User: The target is an ACB domain-containing protein from leotiomyceta.

Target sequence: MVAQSAEFTKATEESKKLKSKPNNDQLLKLYALYKIGTGEDFSKATAPGMFDMTGKAKYNAWKAEVEKGTKPEDAQKEYVKFVEELKSSLGFNA

Starting nanobody, numbered sequentially along the chain: EVQLLESGGGLVQPGGSLRLSCAASGRISGILAMAWFRQAPGKERELVSEILSSGSAGYADSVKGRFTISRDNSKNTLYLQMNSLKPEDTAVYYCNAEDLLHPGVGDYWGQGTLVTVSS

Modelled complex:
């Protein structure tokens, strides 16, 4: 279990208040950073079947972030940073 | 807190067509993908077709060439055009949405709409 910083928790709430919808790559990046930031164990992830496009996208995004060596604390910081970037590029409904 | 409502099911003869609709509402900003699943009596729920927000679509082998998934973004509505229907397509069809933003990450499901293909 990984403790969530106040900044991370705030960022997860703010990601739901963007004026424009994030694209698929942006959503998948948020997903992957969240999985790592909360301490989810990729070694226990089930690889998706060949005909599961959604599952493949999620799995591959998570795998790629794990392969960068991102640690839970750093993933939380990167999530916060990325949400700030999305607020700037997509707009934000405070 | 995504809500999904299916419609369009019914009784149809083999070779016939139906168009299913699924209206999405609530906080839909985190939806990566929407999909149609089906469950026949005594069988496990199976993926029929999916569409990513990018527009990329996939189909189960059993329905390729017969079914077409599409989405009307202005109405937040997912469609499944089902042509050349066969008795083995008889099932309850469920709309599914995969949301990637926390809290609320996971699958959201509709209540289902019954499709019966019989003479």
């Amino acid at each position: 279990m990984v403790a969530q910083s106040a900044e991370f928790t705030k960022a997860t709430e703010e990601s739901k208040k963007l004026k424009s919808k994030p694209n698929n790559d942006q959503l998948l990046k948020l997903y992957a950073l969240y999985k790592i930031g909360t301490g989810e164990d990729f070694s226990k992830a089930t690889a998706p079947g060949m005909f599961d496009m959604t599952g493949k996208a999620k799995y591959n995004a998570w795998k790629a972030e794990v392969e960068k060596g991102t640690k839970p604390e750093d993933a939380q910081k990167e999530y916060v940073k990325f949400v700030e970037e999305l607020k700037s590029s997509l707009g934000f409904n405070a | 807190e995504v809500q999904l409502l299916e419609s369009g099911g019914g009784l149809v003869q083999p070779g016939g067509s139906l168009r299913l609709s699924c209206a999405a509402s609530g906080r839909i900003s985190g939806i990566l993908a929407m999909a149609w699943f089906r469950q026949a009596p005594g069988k496990e729920r199976e993926l029929v077709s999916e569409i990513l927000s990018s527009g990329s679509a996939g189909y189960a082998d059993s329905v390729k060439g017969r079914f077409t998934i599409s989405r009307d973004n202005s109405k937040n509505t997912l469609y499944l055009q089902m042509n050349s229907l066969k008795p083995e397509d008889t099932a309850v069809y469920y709309c599914n949405a995969e949301d990637l933003l926390h809290p609320g990450v996971g699958d959201y499901w509709g209540q289902g709409t019954l499709v019966t293909v019989s003479s």

All structures and outcomes here come from computational prediction, with nothing measured in an assay.

The first variant swaps the binder's Glu50 to Tyr and His102 to Phe. True or false: it is predicted to bind about as well as the starting design.

Advisor: False; predicted binding is far worse. Glu50, in CDR2, hydrogen bonds to target Thr54 and to the backbone of Met53 and Thr54, while His102, in CDR3, hydrogen bonds to target Tyr34. The variant cannot be placed reliably, and either swap could be responsible. The starting sequence remains the working design.

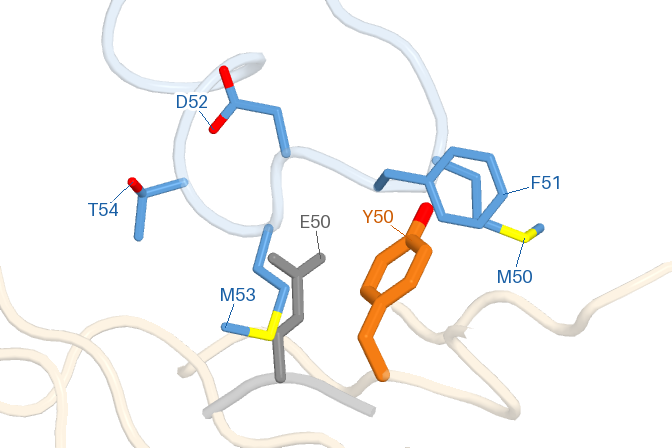
Glu50 to Tyr near target Asp52, Met53 and Thr54, with the old side chain gray, the new one orange and target residues blue. Only one of the repeated predictions is pictured each time, with dashes for its possible hydrogen bonds; the discussion ignores those that don't recur across predictions.

User: Does Glu50 to Tyr alone give better predicted affinity than the working design has?

Advisor: No, predicted affinity is far poorer, again with no dependable pose. Although Glu50 lies near the like charge of target Asp52, its hydrogen bonds seem to matter more. A carboxylate can accept several at once, an arrangement that bulky tyrosine probably cannot reproduce.

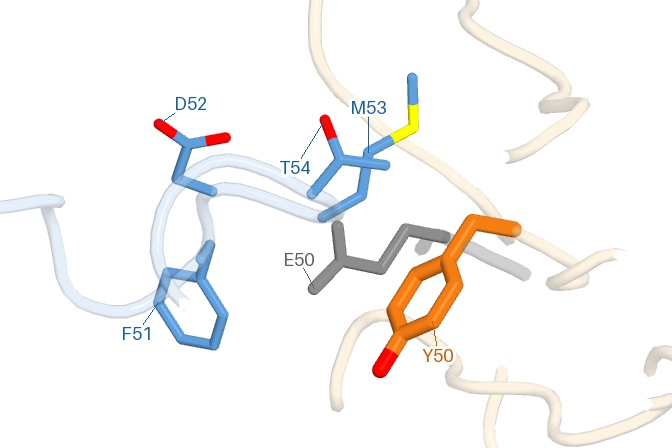
Glu50 to Tyr beside target Phe51, Asp52, Met53 and Thr54.

User: Does the variant with Ile31 to Pro and Ser53 to Arg lose affinity?

Advisor: Yes, a large loss is predicted. The backbone of Ile31, in CDR1, hydrogen bonds to target Lys21, while Ser53, in CDR2, only grazes target Lys21 and Asn24. Proline may distort the loop, or arginine may crowd the site, but no trustworthy complex emerges to show which.

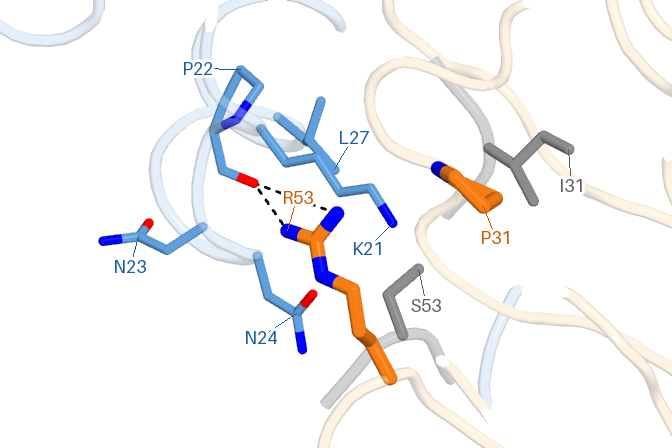
Ile31 to Pro and Ser53 to Arg near target Lys21, Asn24 and Leu27.

User: Claim: the Arg27 to Trp variant and the working design bind about equally. True or false?

Advisor: False; the variant is predicted to bind worse. Arg27, in CDR1, rests against target Lys16. Tryptophan keeps that contact and adds a hydrogen bond to the lysine's backbone. Binder Leu32 also gains target Thr54, but binder Leu101 loses its packing on Lys16. The large ring may disturb its neighbours more than the new bond repays.

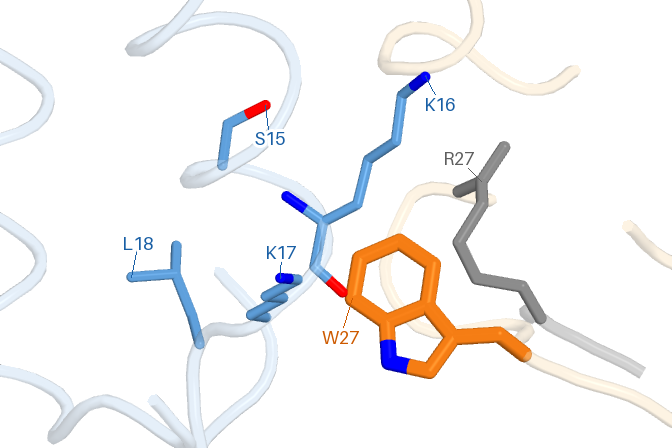
Arg27 to Trp beside target Ser15, Lys16 and Lys17.

User: Do Arg27 to Asn and Leu32 to Phe together improve affinity?

Advisor: Yes, predicted affinity is better. Asn27 trades packing on target Lys16 for a hydrogen bond to its backbone. Also in CDR1, Phe32 keeps leucine's contacts with target Asn24 and Leu28 and extends to Thr54 and Ala57. The broader ring plausibly fills the space between these helical stretches, though neither swap is tested alone. Both enter the working design.

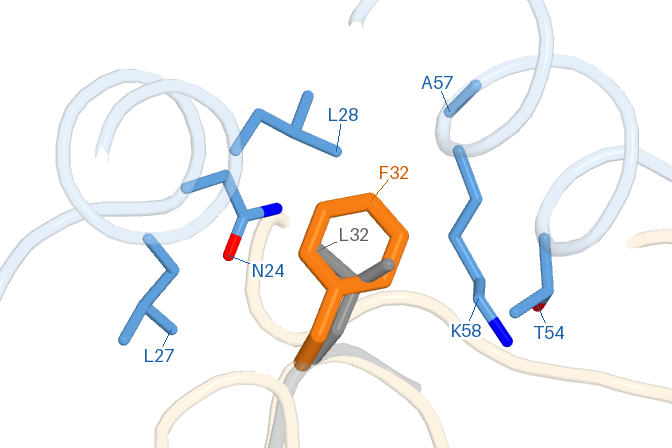
Leu32 to Phe among target Asn24, Leu28, Thr54 and Ala57.

User: Is affinity lost with Ala33 to Tyr and Leu52 to Ser?

Advisor: Yes, modelled affinity falls sharply. Ala33, in CDR1, sits against target Thr54, and Leu52, in CDR2, covers target Met53 and Thr54. The variant has no convincing docked position. Tyrosine may be too large for alanine's space, and serine offers little nonpolar surface to a methionine.

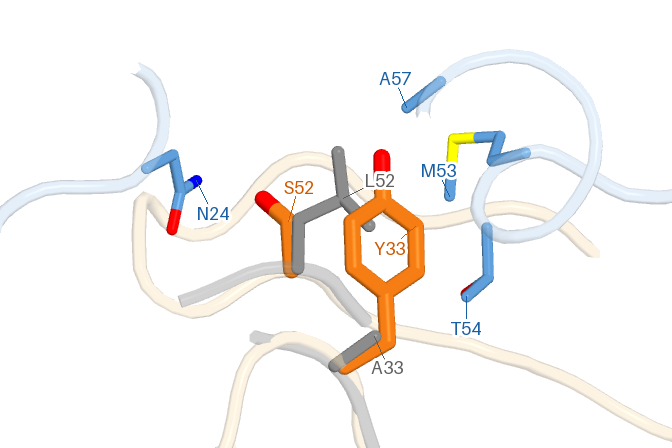
Ala33 to Tyr and Leu52 to Ser near target Met53 and Thr54.

User: True or false: Ile31 to Asp with Ser54 to Asp leaves binding about equal.

Advisor: False; computed binding is much weaker. Ile31 holds target Lys21 through its backbone, and Ser54, in CDR2, only brushes target Asn24. An acid near a lysine might look attractive, yet the variant finds no clear pose. The cost of stripping water from the new charges is one possible reason.

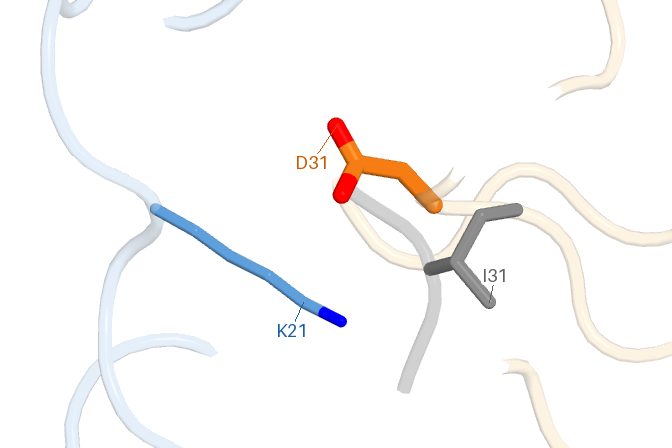
Ile31 to Asp beside target Lys21.

User: Does Leu52 to Lys give better affinity than the working design has?

Advisor: No, predicted affinity is poorer. Lysine still lies against target Met53 but gives up leucine's contact with Thr54. That threonine also loses its backbone hydrogen bond with binder Glu50 and its packing with binder Glu98. A branched, nonpolar side chain seems to support this patch better than a flexible, charged one.

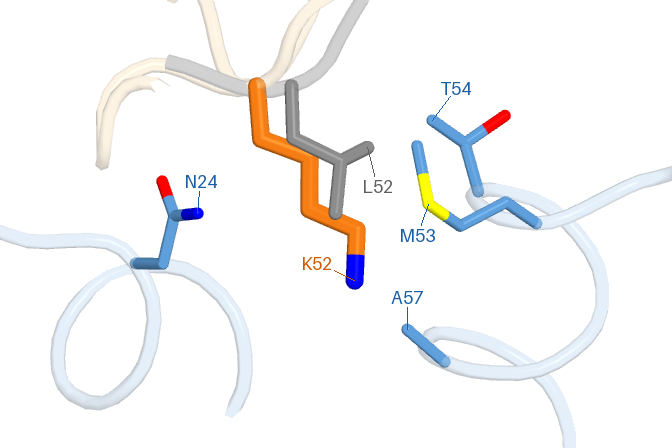
Leu52 to Lys near target Asn24, Met53 and Thr54.

User: Does the Gly30 to Thr variant lose affinity?

Advisor: Yes, the predicted loss is large. Gly30, in CDR1, skims target Leu27, and threonine adds faint contact with target Ser15, Lys16 and Lys21. Binder Phe32 even gains packing on Leu27, and binder Ser53 a hydrogen bond to target Asn24. These contacts do not explain the loss; perhaps the loop needs glycine's backbone freedom.

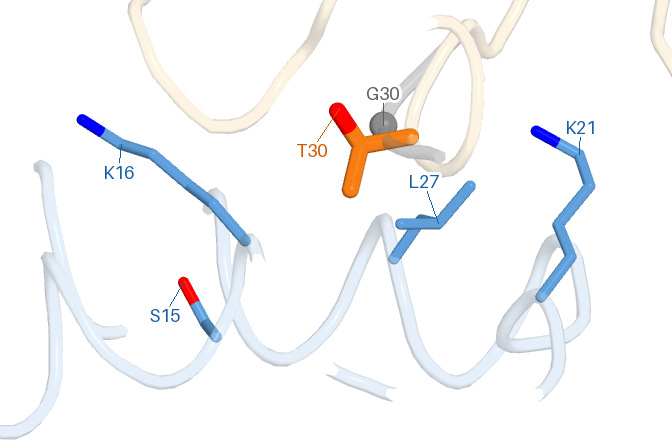
Gly30 to Thr near target Ser15, Lys16, Lys21 and Leu27.

User: Claim: a variant with Phe32 to Asn and Pro103 to Phe matches the working design. True or false?

Advisor: False; it is expected to bind far worse. Phe32 spans target Asn24, Leu28, Thr54 and Ala57, while Pro103, in CDR3, leans on target Tyr31 and Tyr34. The variant's placement is uncertain. Small, polar asparagine probably cannot replace the ring, and losing proline may loosen CDR3.

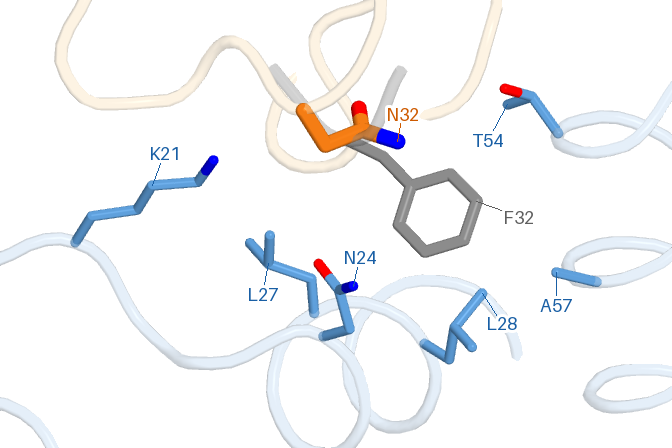
Phe32 to Asn among target Asn24, Leu28, Thr54 and Ala57.

User: Does affinity improve with Leu101 to Tyr and Pro103 to Lys?

Advisor: No, it is predicted to be far poorer. Leu101, in CDR3, nestles among target Ser15, Lys16, Leu27 and Leu30, and Pro103 meets target Tyr31 and Tyr34. Without a reliable pose, the reasons are guesses: tyrosine may overfill leucine's niche, and lysine lacks proline's compact, rigid shape.

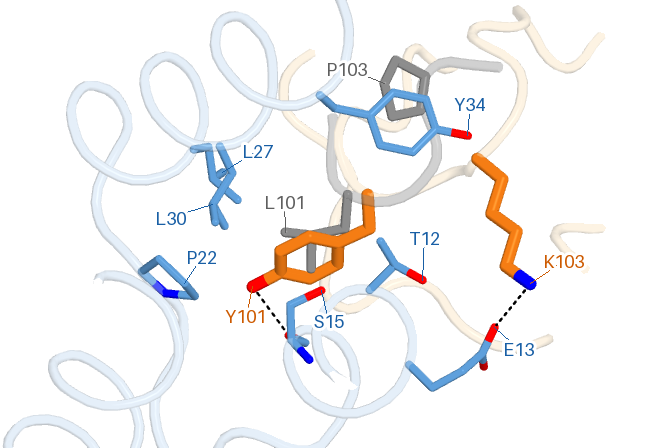
Leu101 to Tyr and Pro103 to Lys near target Ser15, Leu27, Leu30 and Tyr34.

User: Do Gly30 to Gln and Leu52 to Met cost affinity?

Advisor: Yes, modelled affinity drops. Gln30 makes only glancing contacts, as threonine does there. Met52 keeps target Met53 but exchanges Thr54 for Asn24, which also gains a hydrogen bond with binder Ser53. Binder Phe32 trades target Ala57 for Leu27, and binder Glu98 loses target Thr54. Looser packing around Thr54 may matter, but the two swaps cannot be separated.

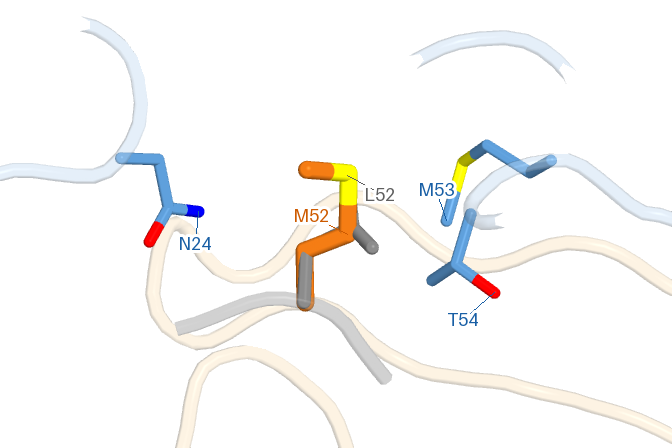
Leu52 to Met beside target Asn24, Met53 and Thr54.

User: True or false: with Ala33 to Ser and Gly58 to Trp, binding stays about the same.

Advisor: False; the variant is predicted to bind better. Ser33 stays small and turns alanine's packing on target Thr54 into a hydrogen bond. In CDR2, Gly58 hardly reaches target Met53, whereas tryptophan lies against both Phe51 and Met53, a nonpolar patch suited to a broad ring. Elsewhere, binder Phe32 gains target Leu27, binder Ser53 hydrogen bonds to target Lys21, and binder His102 presses against target Tyr34. Either swap may drive the gain, and both join the working design.

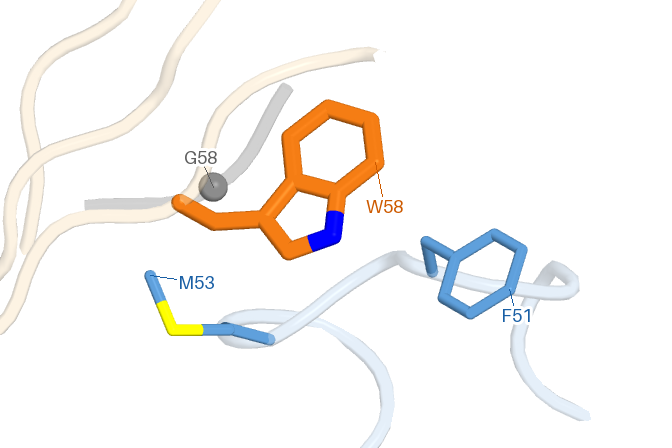
Gly58 to Trp beside target Phe51 and Met53.

User: Do Phe32 to Gly and Trp58 to Ile give better affinity than this working design has?

Advisor: No, computed affinity is far poorer, and no binding position is well supported. Glycine removes the ring that touches target Asn24, Leu27, Leu28, Thr54 and Ala57, while isoleucine has less reach toward target Phe51 and Met53. Together they probably strip away too much packing surface.

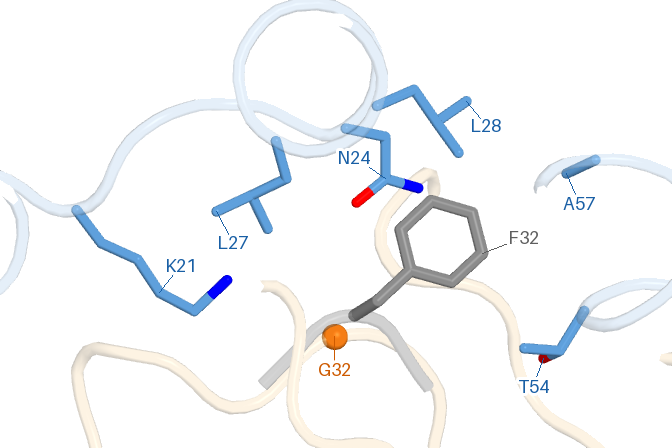
Phe32 to Gly, overlaid on the earlier design's pose, near target Asn24, Leu27, Leu28, Thr54 and Ala57.

User: Does the variant with Ile31 to Asp and Ser33 back to Ala lose affinity?

Advisor: Yes, heavily, according to the prediction. Ile31 makes the backbone hydrogen bond to target Lys21, and alanine lacks the hydroxyl that Ser33 offers target Thr54. The new contacts cannot be read with confidence. Since earlier working designs tolerate Ala33, and both Asp31 variants fare badly, aspartate is the likelier cause.

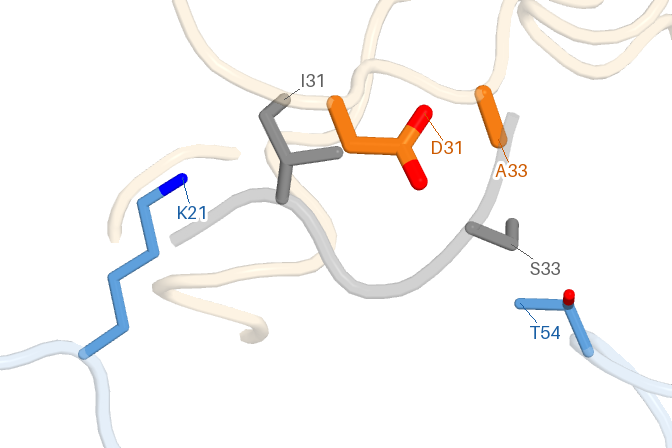
Ile31 to Asp and Ser33 to Ala near target Lys21 and Thr54.

User: Claim: Asp99 to Thr makes little difference to binding. True or false?

Advisor: False; predicted binding is worse. Asp99, in CDR3, forms a salt bridge with target Lys16, whereas neutral threonine makes no lasting contact. The hydrogen bonds from binder Asn27 to the Lys16 backbone and from binder Ser53 to target Lys21 also disappear. The charge pair appears to steady this side of the interface.

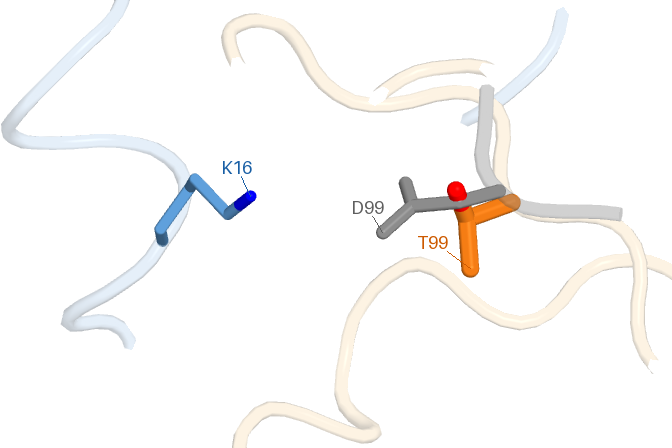
Asp99 to Thr beside target Lys16.

User: Do Phe32 to Thr and Ser33 to Asp give better affinity?

Advisor: No, predicted affinity is far poorer. Phe32 bridges target Asn24, Leu27 and Leu28 to Thr54 and Ala57, and Ser33 hydrogen bonds to that same Thr54. The variant settles into no reliable pose. Threonine is probably too small to fill the ring's place, and aspartate may bring a charge into a tight space, but their effects cannot be told apart.

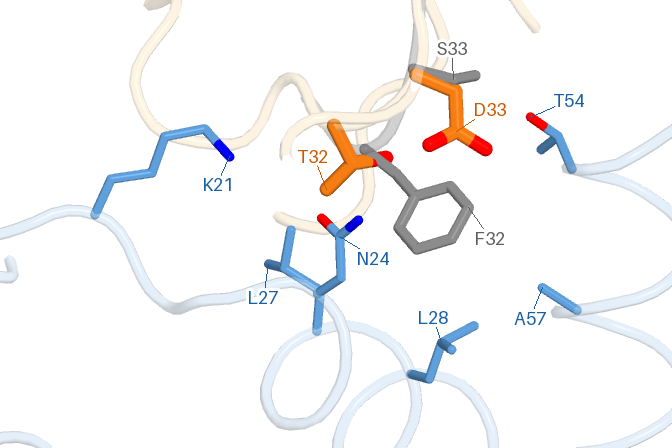
Phe32 to Thr and Ser33 to Asp, overlaid on the earlier design's pose, near target Asn24, Leu27, Leu28, Thr54 and Ala57.

User: Does the Ser56 to Ile variant lose affinity?

Advisor: No, predicted affinity is about equal. Serine and isoleucine at this CDR2 position both just brush target Met53, so the added nonpolar surface seems to find little to cover. The working design keeps Ser56.

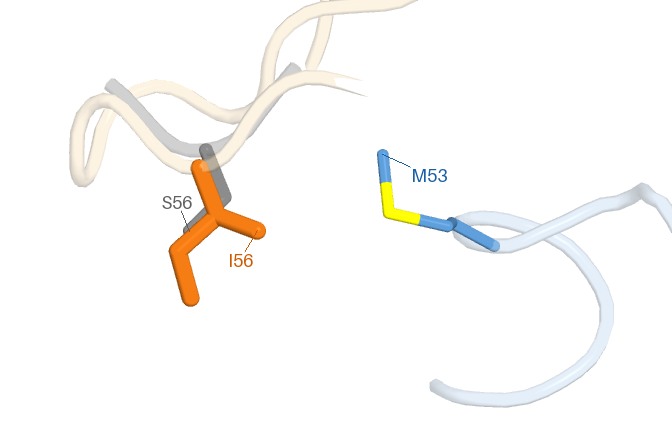
Ser56 to Ile near target Met53.

User: Claim: the Val105 to Leu variant and the working design bind about equally. True or false?

Advisor: False; the variant is predicted to bind better. Val105, in CDR3, has no consistent contact with the target, whereas leucine rests against target Tyr31 and Tyr34. Binder His102 also gains packing on target Thr12. One extra carbon seems to give the nonpolar side chain enough reach to meet the two aromatic rings. Leu105 joins the working design.

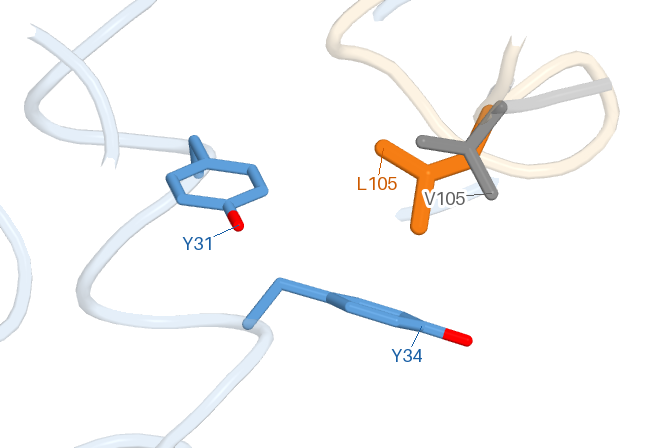
Val105 to Leu beside target Tyr31 and Tyr34.

User: Which design comes out best overall?

Advisor: It carries Arg27 to Asn, Leu32 to Phe, Ala33 to Ser, Gly58 to Trp and Val105 to Leu. It is predicted to bind far better than the starting nanobody, and its interface is modelled with confidence.

Final sequence: EVQLLESGGGLVQPGGSLRLSCAASGNISGIFSMAWFRQAPGKERELVSEILSSGSAWYADSVKGRFTISRDNSKNTLYLQMNSLKPEDTAVYYCNAEDLLHPGLGDYWGQGTLVTVSS

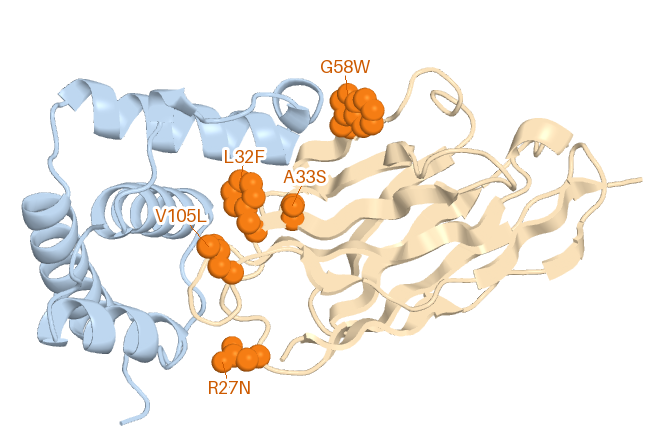
The whole final complex, with the target pale blue, the binder pale orange and the side chains that differ from the start shown as orange spheres.

User: What does this target want from a binder?

Advisor: The predictions favor well-fitted nonpolar side chains against its helices. Binder Phe32 spans target Leu27, Leu28, Thr54 and Ala57, while binder leucines 100, 101 and 105 together cover target Leu27, Leu28, Leu30, Tyr31 and Tyr34. Binder Leu52 and Trp58 lie against target Met53. Of the swaps kept, only Val105 to Leu is shown to help alone; the others come in pairs.

Around that packing, the predictions favor specific polar partners. Binder Glu50 and a small Ser33 hydrogen bond to target Thr54, and the binder's acids Glu98 and Asp99 pair with target Lys58 and Lys16, respectively. Further hydrogen bonds join binder Asn27 to the backbone of target Lys16, the backbone of binder Ile31 to target Lys21, and binder His102 to target Tyr34.

In the binder, they disfavor tryptophan at 27, threonine in place of Gly30, tyrosine at 50, lysine at 52 and threonine in place of the acid at 99. Paired swaps also warn, less directly, against proline or aspartate at 31, a small side chain at 32, a bulky or acidic one at 33, tyrosine at 101 and replacing Pro103.